A tyrosine on one of the target's strands sits at the heart of this site, offering a ring to pack against and polar atoms to hydrogen bond with. More aromatic residues lie along the same strand, with a helical stretch to one side and methionine-bearing loops nearby. The target is a PAAR domain-containing protein from Pseudomonas, and the binder is a nanobody. All structures and binding effects here are model predictions, not experimental findings.

Target sequence: MEINTTLTERYTNEESAEFLSAQPPIAIYRLATQGSQTRNGGVIQQATTKMEITLSGGQIVRVAQVGDEVQYPDGSTAQIVTGSGQETGDMALVGSRLSNGDEIIDTPQGTVYFVHYEGIPMAEDFLPPVEG

Starting nanobody: QVQLVESGGGLVQAGGSLRLSCAASGFYVRLHPMAWYRQAPGKEREWVAAISPYTGTTKYADSVKGRFTISRDNAKNTVYLQMNSLKPEDTAVYYCYVRRIEPYWGQGTQVTVSA

Structure prediction before any mutation:
């Protein structure tokens, strides 16, 4: 069995941007907004960024960020503590953790998101681990 | 409702310049890889330039290196292609492209470079 070095060189000489690959994404992280829900029944009532998303029914919601509060039916609150990282405005995401150990698990919008592409590392402070 | 709208194409003499714009809606350009492709009549669509998400690292096809510059204005949610030292071989329809989960293409804008 023989590997053709000329063929290998032809493939390595073809220029392309790896991040344009058709490979499936490693992960998708939808942006959390007003109305996003947590595992333990919390809801984001107010979101403090200036970024807005128009939902399919025409309602406008704001994107949430680290530091925004989640409200629970019993009147208690928790703060969002992890997000997309400082360079991107520390946006709250599905997967963001809260100060009480809860996690954002759903959001009312599905069109604006971060993607972890093969070959493109996320920021060091993207959804950092939280001590268990 | 992802939308990509290219503009800035036209007729230009060899050696001239054009700037293409791609105004995006339905997503934020800084979060996804963006690119320009081109297609001349009877040829396959070919990659021209790309800009990475987040950091904005740029890459170019060998045929355009040193002549074309891709850039991004996050506040205007727009990607640009500055084309300098244009050649008749650059004549093509230029397409804006985003890879989110699936690829999305703009409608294209014609660039014609006369000798």
């Amino acid at each position: 069995m023989e590997i053709n070095t000329t063929l290998t060189e032809r493939y390595t000489n073809e220029e392309s941007a790896e991040f344009l690959s058709a490979q499936p994404p490693i992960a998708i992280y939808r942006l959390a907004t007003q109305g996003s829900q947590t595992r333990n029944g919390g809801v984001i009532q107010q979101a403090t960024t200036k970024m807005e998303i128009t939902l399919s029914g025409g309602q406008i919601v704001r994107v949430a960020q680290v530091g925004d509060e989640v409200q629970y039916p019993d009147g208690s609150t928790a703060q969002i503590v992890t997000g997309s990282g400082q360079e991107t405005g520390d946006m709250a995401l599905v997967g963001s953790r809260l100060s009480n150990g809860d996690e954002i698990i759903d959001t009312p919008q599905g069109t604006v998101y971060f993607v972890h592409y093969e070959g493109i590392p996320m920021a060091e402070d993207f959804l950092p681990p939280v001590e268990g | 409702q992802v939308q990509l709208v290219e503009s800035g194409g036209g007729l230009v003499q060899a050696g001239g310049s054009l700037r293409l714009s791609c105004a995006a809606s339905g997503f934020y350009v800084r979060l996804h890889p963006m690119a320009w492709y081109r297609q001349a009549p009877g040829k396959e669509r070919e990659w021209v330039a790309a800009i990475s998400p987040y950091t904005g690292t740029t890459k170019y096809a060998d045929s355009v290196k040193g002549r074309f510059t891709i850039s991004r204005d996050n506040a205007k949610n727009t990607v640009y292609l500055q084309m300098n030292s244009l050649k008749p071989e650059d004549t093509a329809v230029y397409y804006c492209y985003v890879r989110r989960i699936e690829p999305y293409w703009g409608q294209g804008t014609q660039v014609t470079v006369s000798a």

Numbering runs sequentially along each chain, without an antibody scheme. The central tyrosine is the target's Tyr117, which all three CDR loops reach. Every swap is in the binder, and each trial is compared with the reference, the best design up to that point.

## Trial 1: positions 30, 31, 33 and 50

The swaps are arginine 30 to isoleucine, leucine 31 to glutamine and proline 33 to asparagine in CDR1, with alanine 50 to leucine in CDR2. Arg30 grazes the target's Glu87, Thr88 and Met91, while Leu31 rests on its Phe114, Pro33 on Phe19 and Tyr117, and Ala50 on Phe19 and Leu20.

Predicted affinity falls sharply, and no reliable pose emerges. Putting polar amides against aromatic rings may be costly, but no single swap can be blamed.

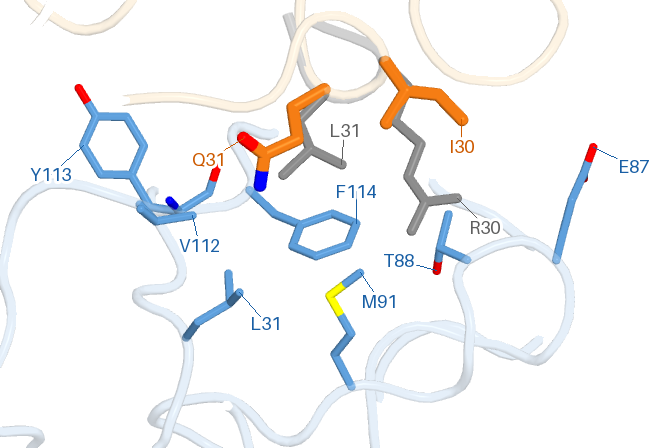
Leucine 31 to glutamine and arginine 30 to isoleucine, laid onto the earlier pose near the target's Glu87, Met91 and Phe114, with old side chains gray, new ones orange and target residues blue. The close-ups each come from a single predicted structure, whose polar contacts are dashed; the description keeps to bonds found in a majority of the models.

## Trial 2: position 54

Tyrosine 54 to phenylalanine alters a CDR2 residue that lies against the target's Phe114 and Met122 and hydrogen bonds to the backbone of Val115.

The modelled interaction gets much weaker, with no trustworthy placement of the binder. Only a hydroxyl has gone, which suggests that it supplies the bond to the target's Val115 and helps anchor the loop.

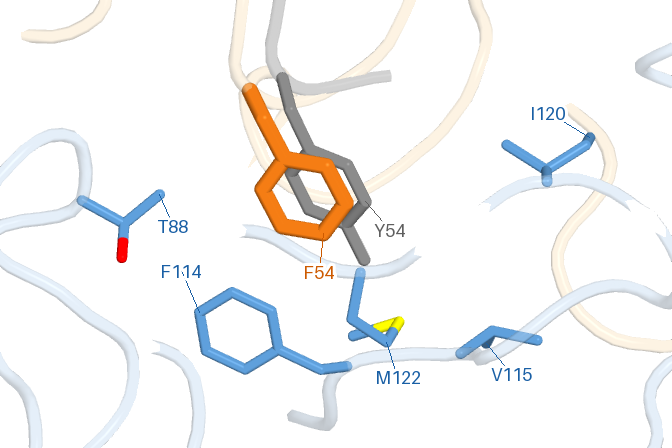
Tyrosine 54 to phenylalanine, beside the target's Phe114, Val115 and Met122.

## Trial 3: position 31

The swap is leucine 31 to phenylalanine, where the leucine contacts the target's Phe114.

Predicted affinity falls. The ring keeps that contact and reaches the target's Met91 and Val112, but the pose shifts. The binder's Pro33 trades Phe19 for Leu20 on the target helix, Ala35 leaves Leu20, and Ala50 leaves Phe19. In these surroundings, the extra bulk seems to cost more along the helix than it gains locally.

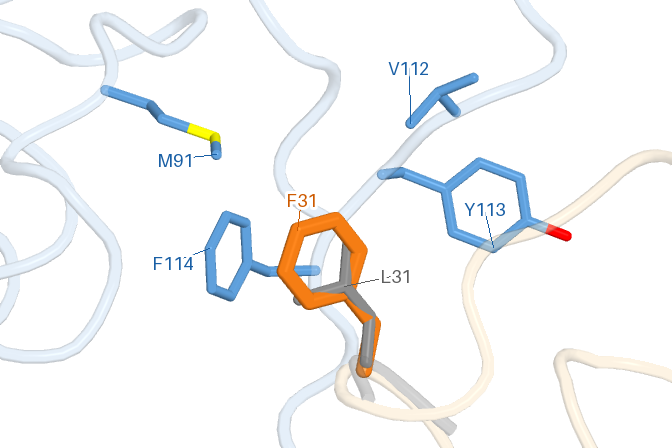
Leucine 31 to phenylalanine, among the target's Met91, Val112 and Phe114.

## Trial 4: position 100

In CDR3, arginine 100 to glutamine replaces a residue that hydrogen bonds to the target's Thr111 backbone and to Tyr113, and also packs along that tyrosine.

The result is a weaker modelled interaction. Gln100 still bonds to the target's Tyr113 and makes a backbone bond to Tyr117, but the Thr111 bond and the packing are gone. The binder's Ile101 gains the target's Pro25, while Arg99 loses its packing on Ala22. Glutamine is probably too short to do everything arginine does here.

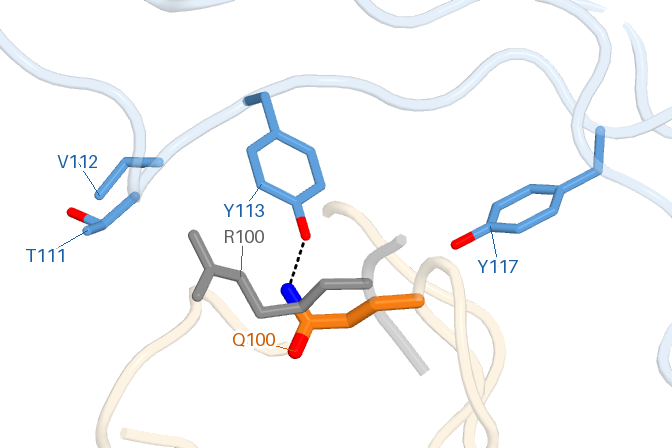
Arginine 100 to glutamine, with the target's Thr111, Tyr113 and Tyr117.

## Trial 5: position 26

Glycine 26 to alanine adds a methyl group in CDR1, where the glycine only brushes the target's Thr111 and Val112.

Predicted affinity rises, and this design becomes the reference. Ala26 is just as peripheral, so the contacts do not explain the gain. Replacing a flexible glycine may steady the loop.

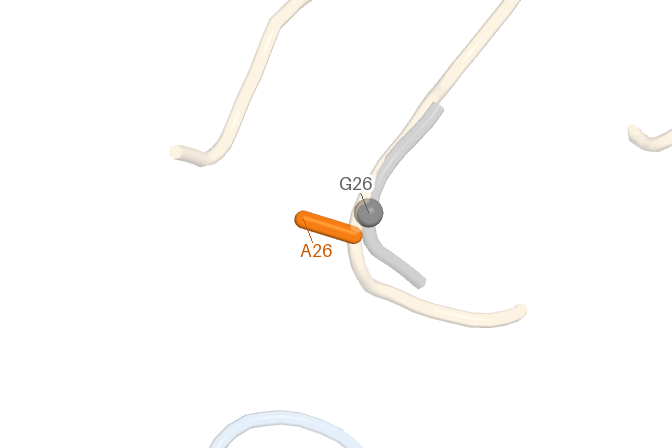
Glycine 26 to alanine, with no target residue close enough to draw.

## Trial 6: position 31

Leucine 31 to phenylalanine is now tried alongside Ala26, with the leucine still seated on the target's Phe114.

This time the modelled interaction gets far weaker. Phe31 again adds the target's Met91 and Val112, while the binder's Ala35 loses Leu20 and Arg99 loses Ala22. The ring once more appears to disturb packing elsewhere.

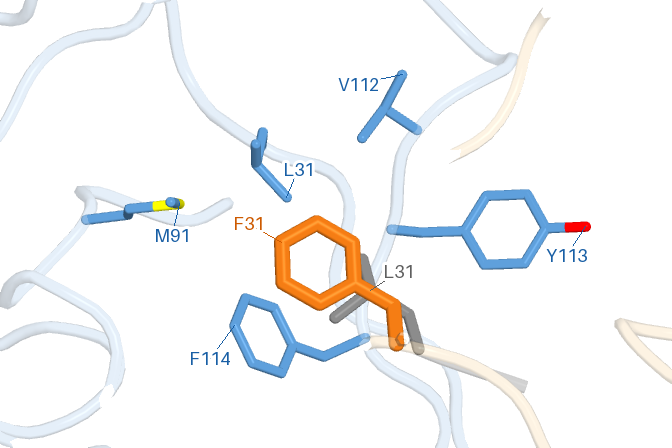
Leucine 31 to phenylalanine, near the target's Leu31, Met91, Val112 and Phe114.

## Trial 7: position 26

Alanine 26 to histidine puts a larger, polar side chain where alanine skims the target's Thr111 and Val112.

Predicted affinity is essentially unchanged, and Ala26 stays. His26 remains at the margin. Elsewhere, the binder's Arg30 and His32 gain bonds to the target backbone at Thr88 and Tyr113 respectively, and Trp47 meets Ala17, to no net benefit. Side-chain size seems to matter little here beyond alanine.

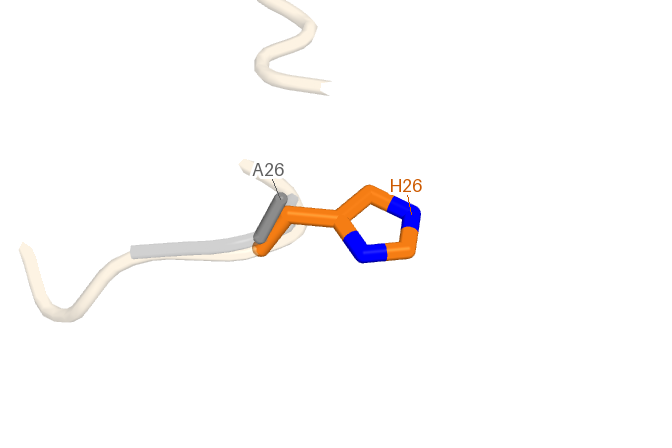
Alanine 26 to histidine, with no target residue near enough to show.

## Trial 8: position 50

Alanine 50 to serine introduces a hydroxyl where a methyl group meets the target's Phe19 and Leu20.

The modelled interaction weakens. Ser50 keeps only the target's Phe19, and the binder's Ala35 also loses Leu20. A hydroxyl with no evident partner is probably a poor match for this greasy face of the helix.

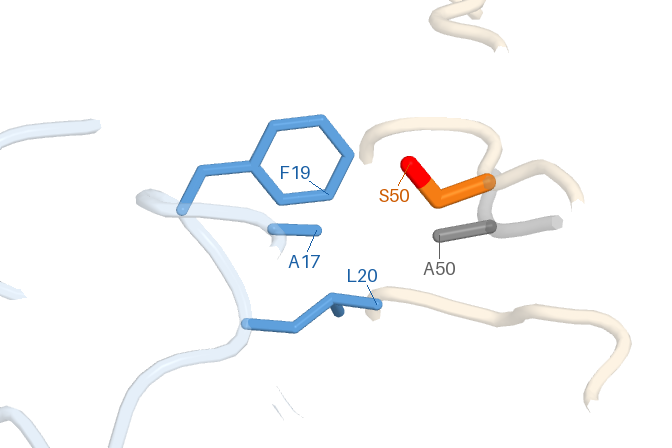
Alanine 50 to serine, facing the target's Ala17, Phe19 and Leu20.

## Trial 9: positions 28, 52, 54 and 100

This trial combines tyrosine 28 to phenylalanine, serine 52 to tyrosine, tyrosine 54 to phenylalanine and arginine 100 to glutamate. In the reference, Tyr28 lies on the target's Leu31, Met51 and Val112, and Ser52 on Phe19. Tyr54 holds the target's Phe114, Val115 and Met122, while Arg100 engages Thr111, Tyr113 and Tyr117.

Predicted affinity falls steeply, leaving no credible pose to inspect. Phe54 was very damaging alone and could be enough to account for this, so little can be said about its companions.

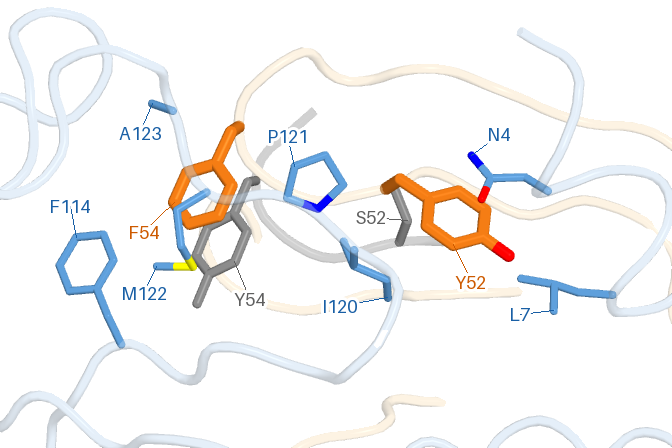
Tyrosine 54 to phenylalanine and serine 52 to tyrosine, near the target's Phe114, Ile120 and Met122.

## Trial 10: position 51

Isoleucine 51 to glycine removes a CDR2 side chain that has only glancing contact with the target's Phe19.

The modelled interaction stays about as strong, and the reference is retained. Gly51 makes no lasting contact, and the pose moves. The binder's Arg30 gains the target's Met51 and Met91, and its Leu31 meets the target's Leu31. Meanwhile the binder's His32 loses its bond to Tyr117, and Ala35 and Ala50 leave Leu20. Gains and losses apparently cancel.

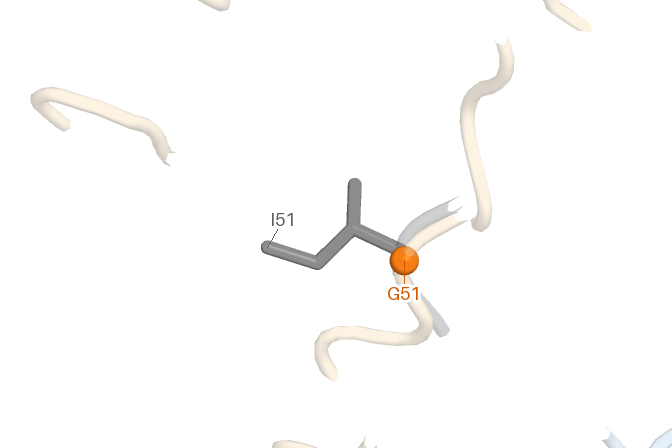
Isoleucine 51 to glycine, with the old binder laid onto the new pose and no target residue close enough to draw.

## Trial 11: position 28

Tyrosine 28 to phenylalanine comes on its own, at a CDR1 ring surrounded by the target's Leu31, Met51 and Val112.

Predicted affinity rises, and Phe28 joins Ala26 in the reference. The ring keeps those neighbours and adds the target's Val63, while the binder's Trp47 picks up Ala17. Unlike Tyr54, this tyrosine made no hydrogen bond to the target, so shedding its hydroxyl probably suits the nonpolar patch.

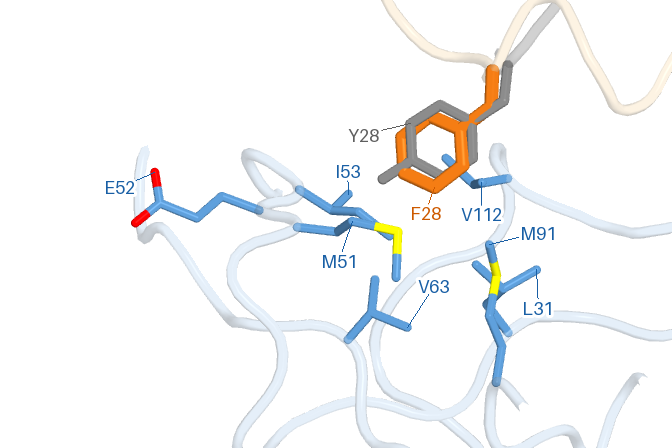
Tyrosine 28 to phenylalanine, among the target's Leu31, Met51, Val63 and Val112.

## Trial 12: position 31

Leucine 31 to phenylalanine is tried with Phe28 present, again replacing a leucine that contacts the target's Phe114.

The modelled interaction becomes much weaker. Phe31 spreads over the target's Leu31, Met91, Val112 and Phe114, but the binder's Phe28 loses the target's Leu31 and Val63, and Trp47 loses Ala17. The two rings may be competing for one patch.

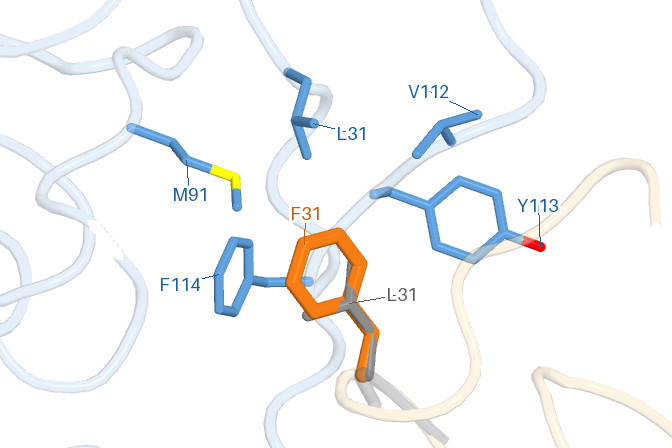
Leucine 31 to phenylalanine, against the target's Leu31, Met91, Val112 and Phe114.

## Trial 13: positions 31, 33, 52 and 102

Leucine 31 to phenylalanine is now joined by proline 33 to tryptophan, serine 52 to glutamate and glutamate 102 to aspartate. Beforehand, Leu31 touches the target's Phe114, Pro33 its Phe19 and Tyr117, and Ser52 its Phe19. Glu102 in CDR3 has no persistent partner.

Predicted affinity rises, and all four swaps enter the reference. In a shifted pose, Trp33 covers the target's Phe19, Leu20 and Tyr117 and hydrogen bonds to Gln23. Phe31 sits on the target's Met91 and Phe114, Glu52 rests on Ile120, and Asp102 stays free. The binder's Arg30 gains a salt bridge and a hydrogen bond to the backbone at the target's Glu87, and His32 reaches Val115. However, the binder's Phe28 leaves the target's Leu31 and Val63, and Ala35 leaves Leu20.

Perhaps the tryptophan secures the helix in a pose with room for Phe31, but no variant isolates it, and the gain belongs to the group.

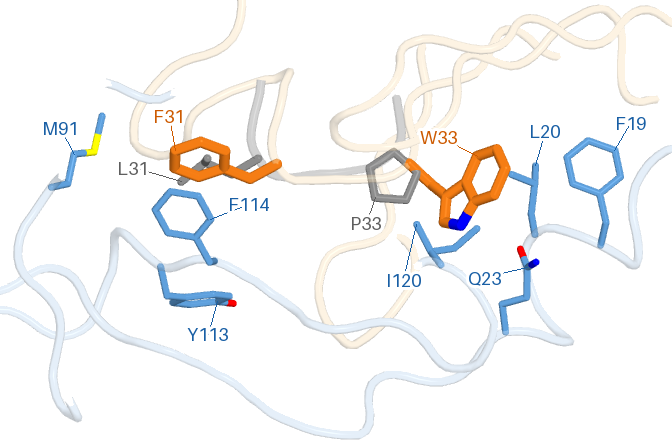
Leucine 31 to phenylalanine and proline 33 to tryptophan, with the target's Phe19, Leu20, Gln23, Met91 and Phe114.

## Trial 14: position 53

Proline 53 to tryptophan changes a CDR2 residue that nestles against the target's Tyr117.

A large fall in predicted affinity follows, and the binder finds no dependable pose. The indole may not fit, or the loop may need proline's rigidity to position the neighbouring Tyr54.

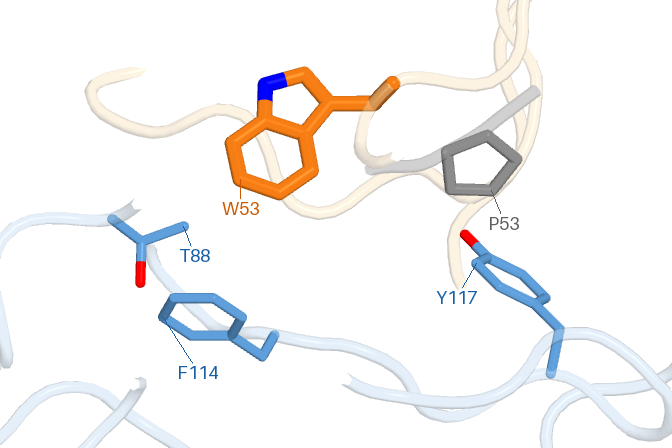
Proline 53 to tryptophan, laid onto the earlier pose near the target's Thr88, Phe114 and Tyr117.

## Trial 15: positions 31, 54, 59 and 99

The swaps are phenylalanine 31 to tryptophan, tyrosine 54 to methionine, lysine 59 to isoleucine and arginine 99 to phenylalanine. Phe31 contacts the target's Met91 and Phe114, Tyr54 its Phe114, Val115 and Met122, and Lys59 its Phe19. Arg99 bonds to the target backbone at Leu20 and Gln23, and both packs against and bonds to Tyr117.

The modelled interaction gets far weaker, and the pose is unresolved. Losing the hydrogen-bonding side chains at 54 and 99 is a plausible cause, though the effects cannot be separated.

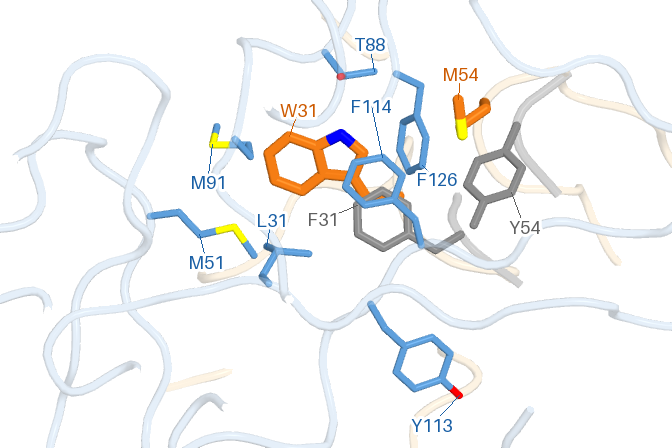
Phenylalanine 31 to tryptophan and tyrosine 54 to methionine, near the target's Thr88, Met91 and Phe114.

## Trial 16: positions 28, 30, 31 and 32

CDR1 receives phenylalanine 28 to leucine, arginine 30 to glycine, phenylalanine 31 to tyrosine and histidine 32 to asparagine. Phe28 lies on the target's Met51 and Val112, Arg30 on Glu87 and Thr88, and Phe31 on Met91 and Phe114. His32 packs against the target's Tyr113 and Val115 and bonds to Tyr117 and the Tyr113 backbone.

Predicted affinity falls heavily, with no convincing pose. Glycine cannot form the salt bridge and the smaller residues probably pack less well, but individual costs are unknown.

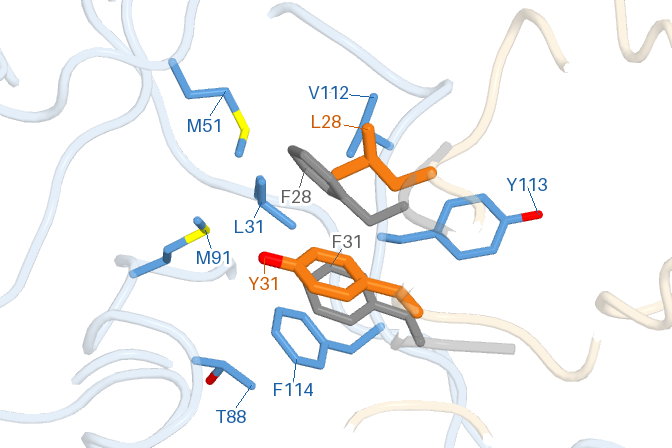
Phenylalanine 31 to tyrosine and phenylalanine 28 to leucine, near the target's Met51, Met91, Val112 and Phe114.

## What this target wants

The best design comes from trial 13 and carries Ala26, Phe28, Phe31, Trp33, Glu52 and Asp102. Its predicted affinity is far above that of the start, and its interface is modelled with confidence.

Final nanobody: QVQLVESGGGLVQAGGSLRLSCAASAFFVRFHWMAWYRQAPGKEREWVAAIEPYTGTTKYADSVKGRFTISRDNAKNTVYLQMNSLKPEDTAVYYCYVRRIDPYWGQGTQVTVSA

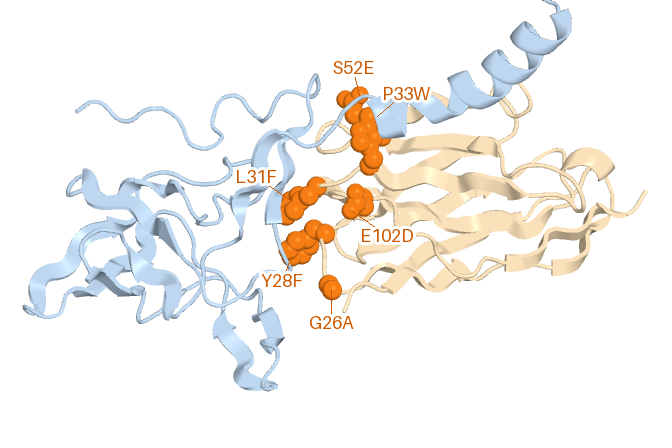
The whole final complex, with the target pale blue, the binder pale orange and side chains that differ from the start as orange spheres.

The predictions favor a binder that covers the target's nonpolar patches and hydrogen bonds to its exposed backbone. Single swaps support tyrosine at binder position 54 for the target's Val115, arginine at 100 for Thr111 and Tyr113, and proline at 53 against Tyr117. They also support phenylalanine at 28 against the target's Met51 and Val112, alanine at 50 by its helix, and alanine over glycine at 26. The binder's Arg30, His32 and Arg99 supply further polar contacts, though none was tested alone.

Phe31 is favored only in company with Trp33, Glu52 and Asp102, as it lowers predicted affinity whenever it comes by itself. The predictions also argue against removing the hydroxyl at 54, adding one at 50, shortening Arg100 or putting a bulky ring at 53. A side chain that gains contacts seems to help only when the rest of the interface can accommodate it.